Side chain swaps in a minibinder for a DjlA domain protein

The target is a co-chaperone DjlA N-terminal domain-containing protein from Cytophagaceae, possibly just one domain of it. Its binding site is mostly helical, with aromatic and aliphatic side chains beside an acidic stretch.

Target sequence: MAKENIHRAMGSLAYAIAVADGTIQPKEKEVILQLATKEFQLSDTDSEWINAMFNQLEAQHIGLNEAYEYAMDILEANRHDYDFDDATKKRCLSFMKKIADAFGETDYKEMNVIERFEVDIAKF

The starting 74-residue minibinder: MSDLQVRRALSDIAFLRYYGESEKYEEALEAGVRELAANSDLTEAEIRRQVEANAQPLLEAKAARRRAKGLPPQ

Backbone model:
Amino acid sequence: MAKENIHRAMGSLAYAIAVADGTIQPKEKEVILQLATKEFQLSDTDSEWINAMFNQLEAQHIGLNEAYEYAMDILEANRHDYDFDDATKKRCLSFMKKIADAFGETDYKEMNVIERFEVDIAKF
Amino acid sequence: MSDLQVRRALSDIAFLRYYGESEKYEEALEAGVRELAANSDLTEAEIRRQVEANAQPLLEAKAARRRAKGLPPQ
């Protein structure tokens, strides 16, 4: 399902932002899930996709760049899906900015991920 | 397992397939296949076929991105 894949990609991007500052705490995962639920108006079932992706990436110790590239490969695989429209792309960017705001802005590495995504999502 | 749970498990195993054949991911992949077979009506052979089908679009996107950068496909 394309929506499930888009949400899985967003979980991977959220992970990339969070890991940019180091080890991710359980409280931070809860904030990410709450923000995703609001931004994408997720059911409990849909939010489980994002949480499961985040946990899997963490369990496998996936790095920032690898998580970012994985997310972009998911989006590319779903590029022509009706659910992947301009409004959804804007929601994805808004979600990433809200995550960065929630964790503070002391480290420019998070801003670099967001700037990278803004450039890359424009090419879709 | 529900149909939704099966789809999730297949996606999780396809994620491991996407990252390739490193020893770290191969062991987790094999464990995932065995666990899904034990908890569903699918055989390991059918699970492997569906994992490959799920991973193929991702692997194609990965190869295309790497080719654009002048890198090997994996």

Every structure and outcome here reflects a computed picture of the interface, and none comes from an experiment. Each mutant is compared with the parent sequence, the best design so far. Swapped residues always belong to the binder, and the partners they touch belong to the target.

1. What happens with phenylalanine in place of Tyr18, a first-helix residue that lies against the target's Tyr70 and hydrogen bonds to Asp73? Predicted affinity decreases sharply. Phe18 keeps no steady contact with the target. Only a hydroxyl has been removed, so its bond to Asp73 probably holds the ring in position.

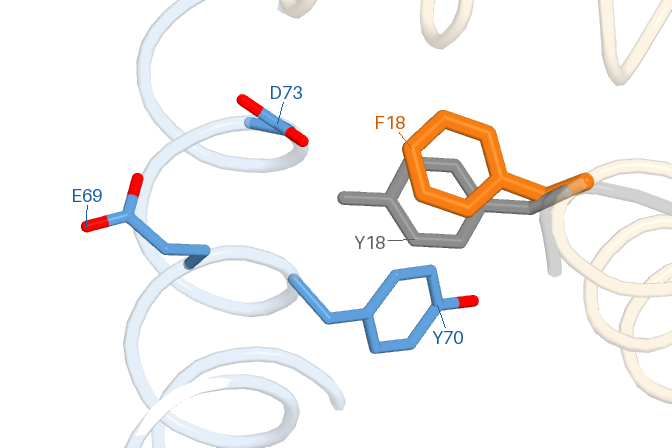
Phenylalanine in place of Tyr18 near Tyr70 and Asp73, with the old side chain gray, the new one orange and target residues blue. Here and below, any dashes link polar atoms that lie close in one sampled model; the text follows the consensus of the predictions, so the two can differ.

2. How about glutamine in place of Lys24, which bonds from the second helix to Gln60's backbone, and histidine in place of Ala61, which meets Asp73 and Glu76 from the third? The pair is predicted to weaken binding greatly. Gln24 only grazes Gln60, while His61 adds contact with Ala77. Histidine may crowd the facing helix, though the two effects are not separated.

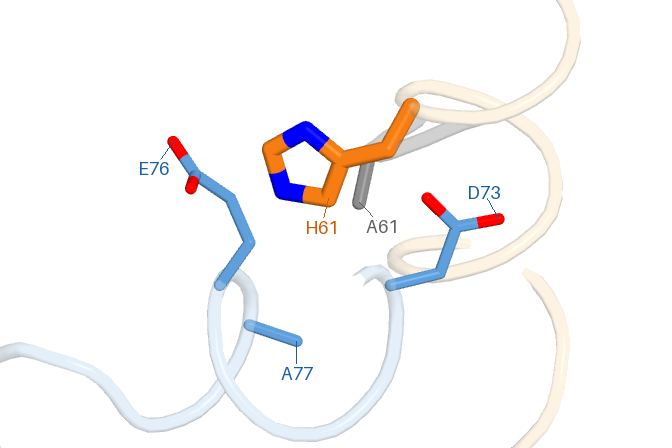
Histidine in place of Ala61, beside the target's Asp73, Glu76 and Ala77.

3. In the first helix, Asp12 pairs with the target's Arg8 and touches Gln56, while Phe15 rests on Gln56, Leu57, Ile62 and Tyr70. What comes of proline in place of Asp12 and alanine in place of Phe15? Predicted affinity decreases. Pro12 touches Ala52 and Gln56, and Ala15 reaches only Met53 and Tyr70. The lost salt bridge, the missing ring and helix strain could each contribute.

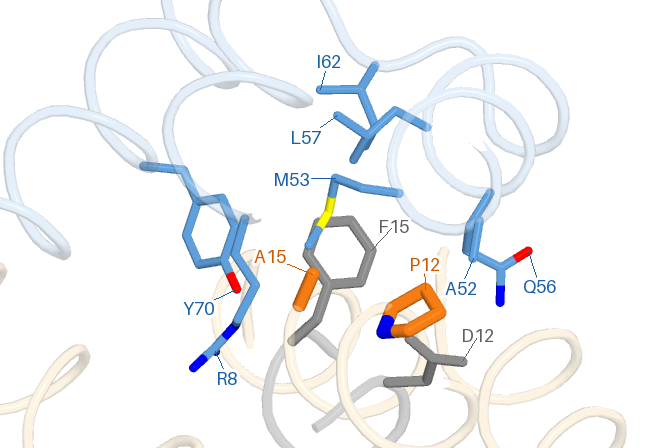
Proline in place of Asp12 and alanine in place of Phe15, near the target's Arg8, Gln56 and Tyr70.

4. What about glutamate in place of Ser11, which skims the target's Arg8 and Trp49, with aspartate in place of Tyr18, the partner of Tyr70 and Asp73? Predicted affinity decreases steeply. No reliable bound arrangement emerges, so contacts cannot explain why, but trading a ring for a negative charge near Asp73 is plausibly costly.

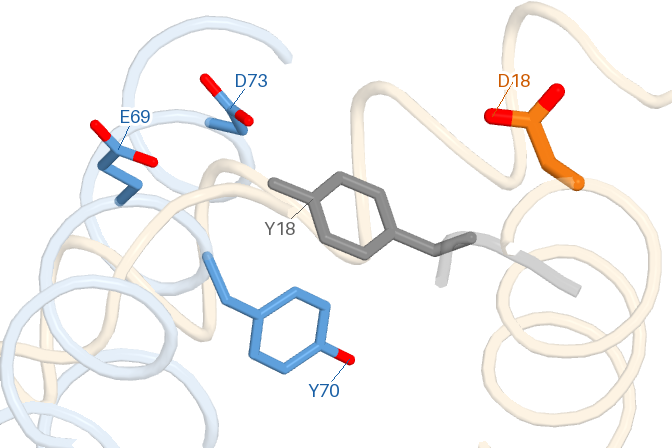
Aspartate in place of Tyr18, overlaid on the parent's pose near the target's Glu69, Tyr70 and Asp73.

5. The binder's own Arg8, in the first helix, bonds to Thr45's backbone and leans on Trp49. How does isoleucine fare in its place? The swap is predicted to strengthen binding, and this mutant becomes the parent sequence. Ile8 nestles against Glu48, Trp49 and Ala52, and the binder's Leu4 and Arg7 also reach Trp49. Better packing around that ring seems to outweigh losing the backbone bond and the salt bridge from the binder's Asp12.

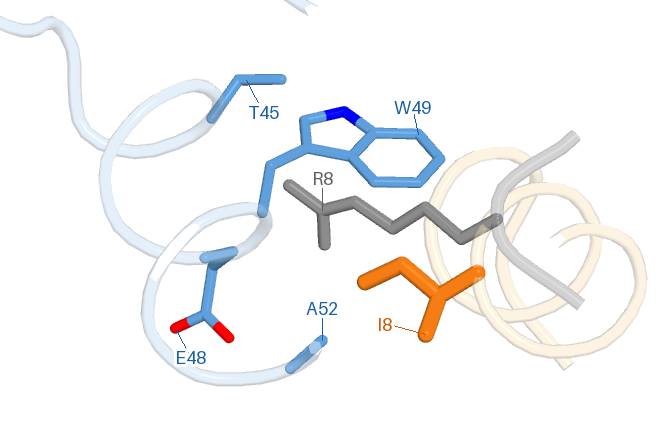
Isoleucine in place of the binder's Arg8, among the target's Thr45, Glu48, Trp49 and Ala52.

6. What follows from valine in place of Leu16, which rests on Gln60, and arginine in place of Tyr18, which engages Tyr70 and Asp73? A large decrease in predicted affinity results. Arg18 still touches Tyr70 and forms a salt bridge with Asp73, while the shorter Val16 hardly reaches Gln60. The new charge pair apparently cannot make up for the two side chains given up.

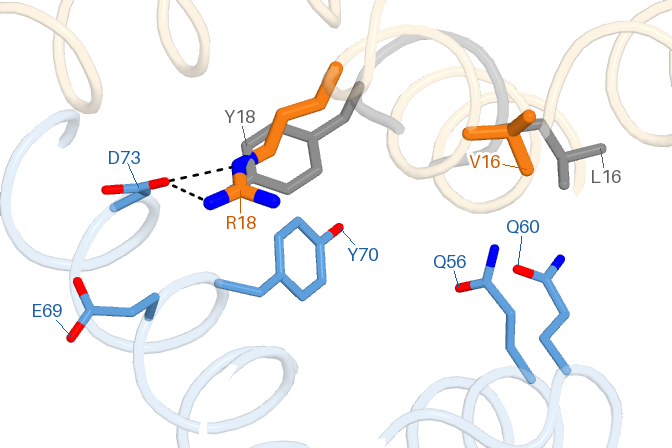
Valine in place of Leu16 and arginine in place of Tyr18, near the target's Gln60, Tyr70 and Asp73.

7. What if tyrosine goes in place of Leu16, against Gln60, and arginine in place of Ala64, a third-helix residue with no lasting contact? Predicted affinity increases, and both swaps enter the parent sequence. Tyr16 stays against Gln60, while Arg64 forms a salt bridge with Glu76. The broader ring, the added charge pair or both could be responsible.

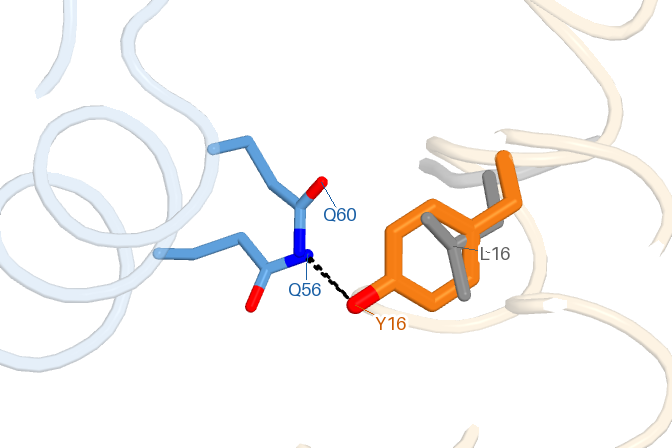
Tyrosine in place of Leu16, beside the target's Gln56 and Gln60.

8. How does the binder respond to isoleucine in place of Lys24, which hydrogen bonds to Gln60's backbone? Predicted affinity is about the same, and the parent sequence keeps lysine. Ile24 finds no stable partner, suggesting that this bond from the second helix contributes little.

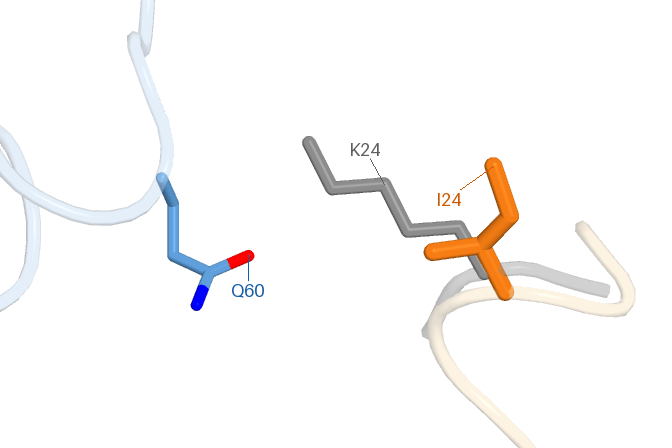
Isoleucine in place of Lys24, near the target's Gln60.

9. What does proline do in place of Phe15, which now covers Leu57, Ile62 and Tyr70? It is predicted to weaken binding severely. Pro15 touches Gln56, Leu57 and Tyr70 but misses Ile62, and the binder's Leu4, Ile8 and Ser11 all lose some packing. Proline lacks the backbone hydrogen that helical bonding needs, so it may distort the first helix.

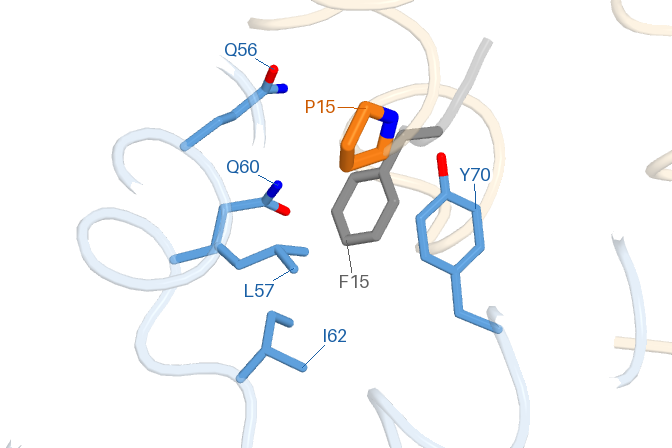
Proline in place of Phe15, facing the target's Gln56, Leu57, Ile62 and Tyr70.

10. On the first helix, Ser11 touches the target's Arg8 and Trp49, while Tyr19 lies against Glu66 and bonds to its backbone. What about alanine in place of Ser11 and methionine in place of Tyr19? Together they are predicted to strengthen binding, and both join the parent sequence. Ala11 keeps both partners and bonds to the target's Arg8 through its own backbone, while Met19 touches Glu66 without a hydrogen bond. Both new residues favor helices, which may steady this binding face.

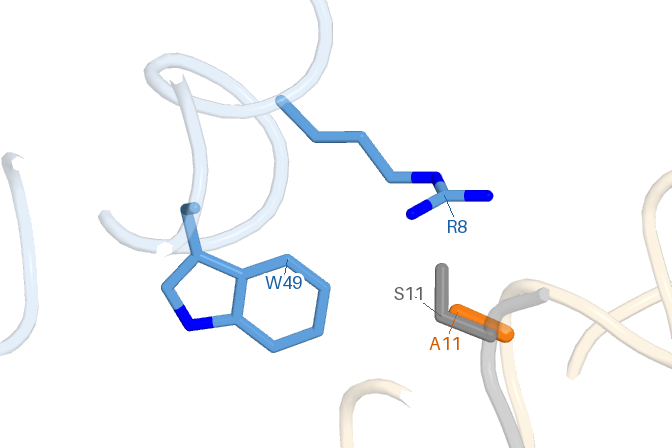
Alanine in place of Ser11, next to the target's Arg8 and Trp49.

11. What is the effect of isoleucine in place of Arg64, the salt bridge partner of Glu76? Predicted affinity holds roughly steady, and arginine stays. Ile64 merely brushes Glu76, so the bridge looks dispensable. This hints that Tyr16 matters more in mutant 7.

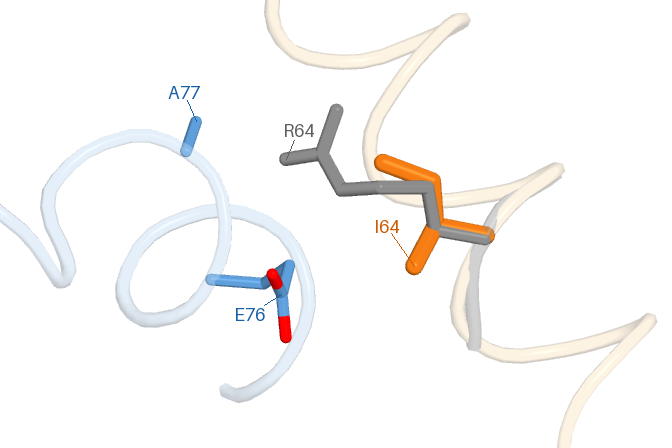
Isoleucine in place of Arg64, near the target's Glu76 and Ala77.

12. In the first helix, Arg7 pairs with Glu4 and touches Trp49, while Phe15 meets Leu57, Ile62 and Tyr70. How do lysine in place of Arg7 and methionine in place of Phe15 compare? Predicted affinity is essentially unchanged, and neither is kept. Lys7 preserves arginine's contacts, Met15 settles on Met53 and Tyr70, and the binder's Met19 picks up Ile62 and Tyr70. Conserving charge and hydrophobic bulk appears sufficient.

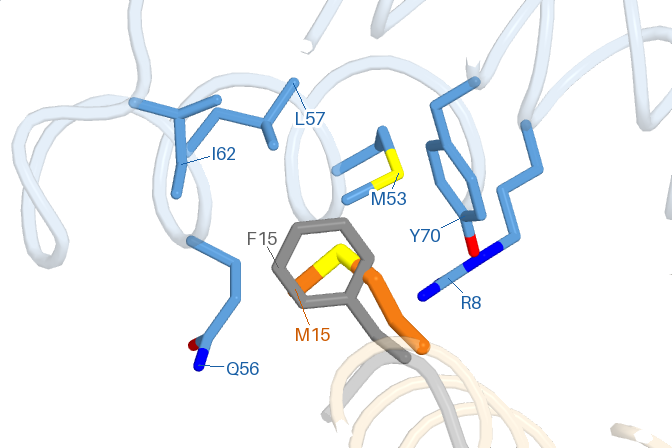
Methionine in place of Phe15, among the target's Met53, Leu57, Ile62 and Tyr70.

13. What happens with lysine in place of Ile8, which contacts Glu48, Trp49 and Ala52, and tyrosine in place of Ala61, which faces Asp73, Glu76 and Ala77? Predicted affinity decreases. Lys8 retains only Trp49, while Tyr61 has the same partners as alanine. Thinner packing at position 8 or crowding at position 61 could explain it.

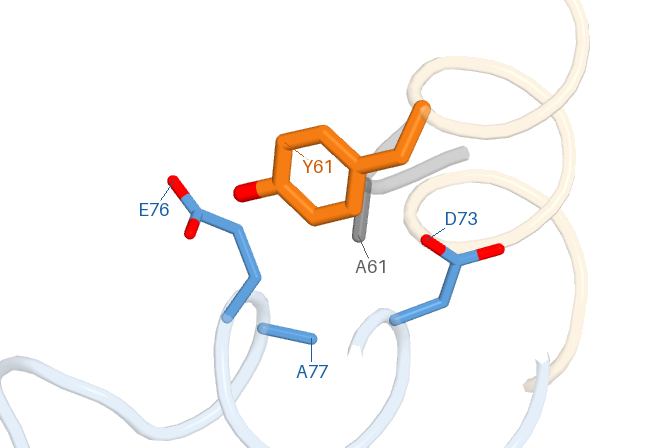
Tyrosine in place of Ala61, beside the target's Asp73, Glu76 and Ala77.

14. On the third helix, Lys62 touches Asp73 and Lys69 forms a salt bridge with Glu69. What comes of isoleucine in place of Lys62 and tyrosine in place of Lys69? These swaps are predicted to weaken binding drastically. The binder cannot be placed with confidence, leaving no contacts to interpret. Removing two positive charges opposite an acidic surface is a plausible cause.

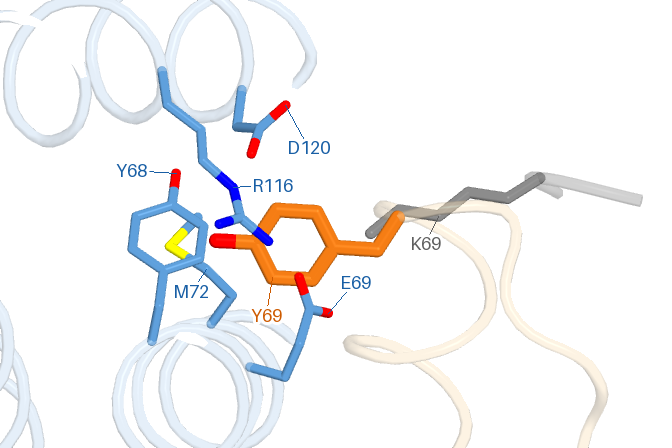
Tyrosine in place of Lys69, overlaid on the parent's pose near the target's Glu69, Met72 and Arg116.

15. How does leucine do in place of Phe15, against Leu57, Ile62 and Tyr70? Predicted affinity stays about level, and phenylalanine remains. Leu15 touches Gln60 and Tyr70, while the binder's Met19 takes over Ile62. As with methionine, a sizable nonpolar side chain seems able to stand in for the ring.

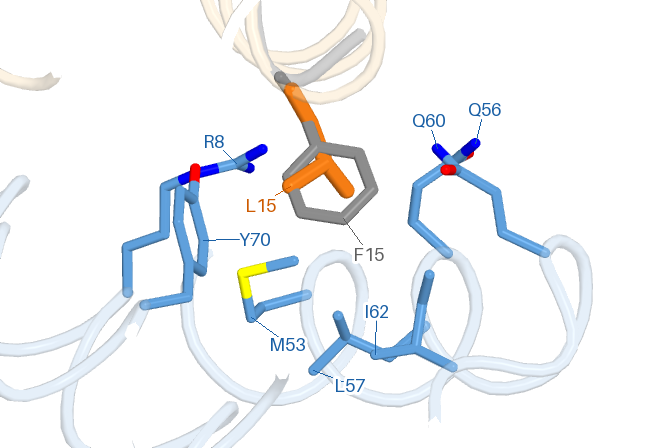
Leucine in place of Phe15, among the target's Leu57, Gln60, Ile62 and Tyr70.

16. Ala11 sits against the target's Arg8 and Trp49, and Asp12 touches Gln56 and again pairs with that arginine. What about isoleucine in place of Ala11 and glutamine in place of Asp12? Predicted affinity decreases. Ile11 keeps its packing and Gln12 stays on Gln56, but the backbone bond and salt bridge to the target's Arg8 both disappear. A looser hold on that arginine is the likely cost.

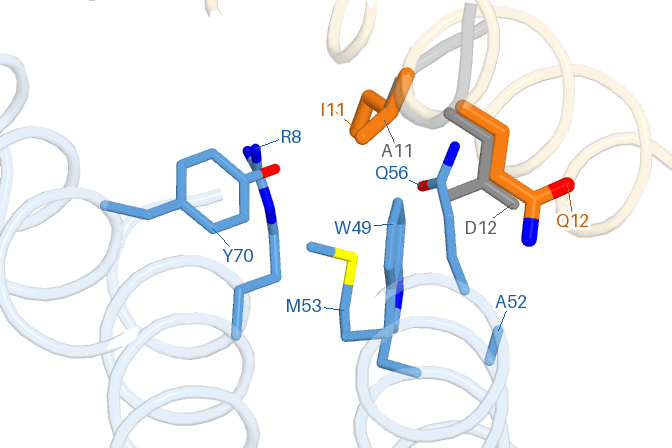
Isoleucine in place of Ala11 and glutamine in place of Asp12, near the target's Arg8, Trp49 and Gln56.

17. What follows from isoleucine in place of Val6 and leucine in place of Ile13, first-helix residues without steady target contacts? Predicted affinity hardly moves, and the parent sequence stands. Neither new side chain engages the target, which probably explains why these conservative swaps matter little.

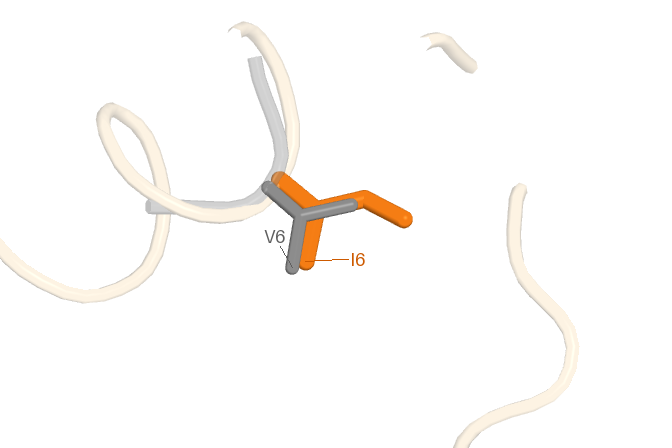
Isoleucine in place of Val6, with no target residue near enough to show.

The best design overall is mutant 10, which carries Ile8, Ala11, Tyr16, Met19 and Arg64. Its predicted affinity is far above that of the starting design, and its interface is modelled with confidence.

Its sequence: MSDLQVRIALADIAFYRYMGESEKYEEALEAGVRELAANSDLTEAEIRRQVEANAQPLLEAKARRRRAKGLPPQ

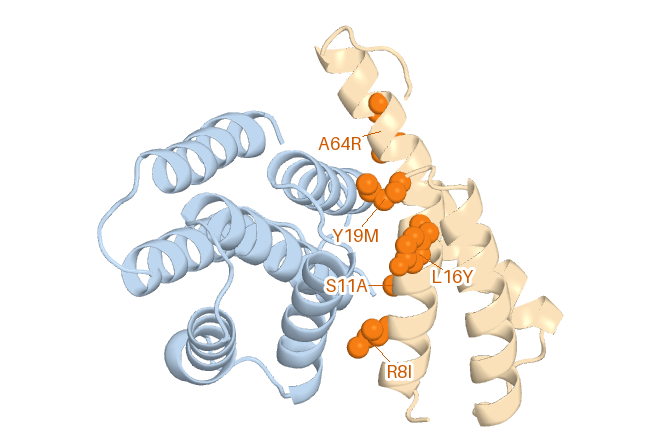
The whole final complex, with the target pale blue, the binder pale orange and side chains that differ from the start as orange spheres.

Against this target, the predictions favor a first helix that combines nonpolar packing with a few polar anchors. The clearest anchor is the binder's Tyr18, with its ring on the target's Tyr70 and its hydroxyl on Asp73. Isoleucine suits position 8 beside the target's Trp49, and position 15 accepts phenylalanine, leucine or methionine. The binder's Ala11 and Asp12 at the target's Arg8, Tyr16 at Gln60 and Met19 at Glu66 also belong to the favored face, though their evidence comes from paired swaps.

On the third helix, the predictions favor a small residue at position 61 and positive side chains, such as Lys62, Arg65 and Lys69, facing the target's Glu69 and Asp73. Binder positions 6, 13, 24 and 64 look more forgiving. The changes to avoid appear to be replacing Tyr18 and putting proline in the first helix, and, less certainly, adding bulk at position 11 or 61 or removing Lys62 and Lys69 together.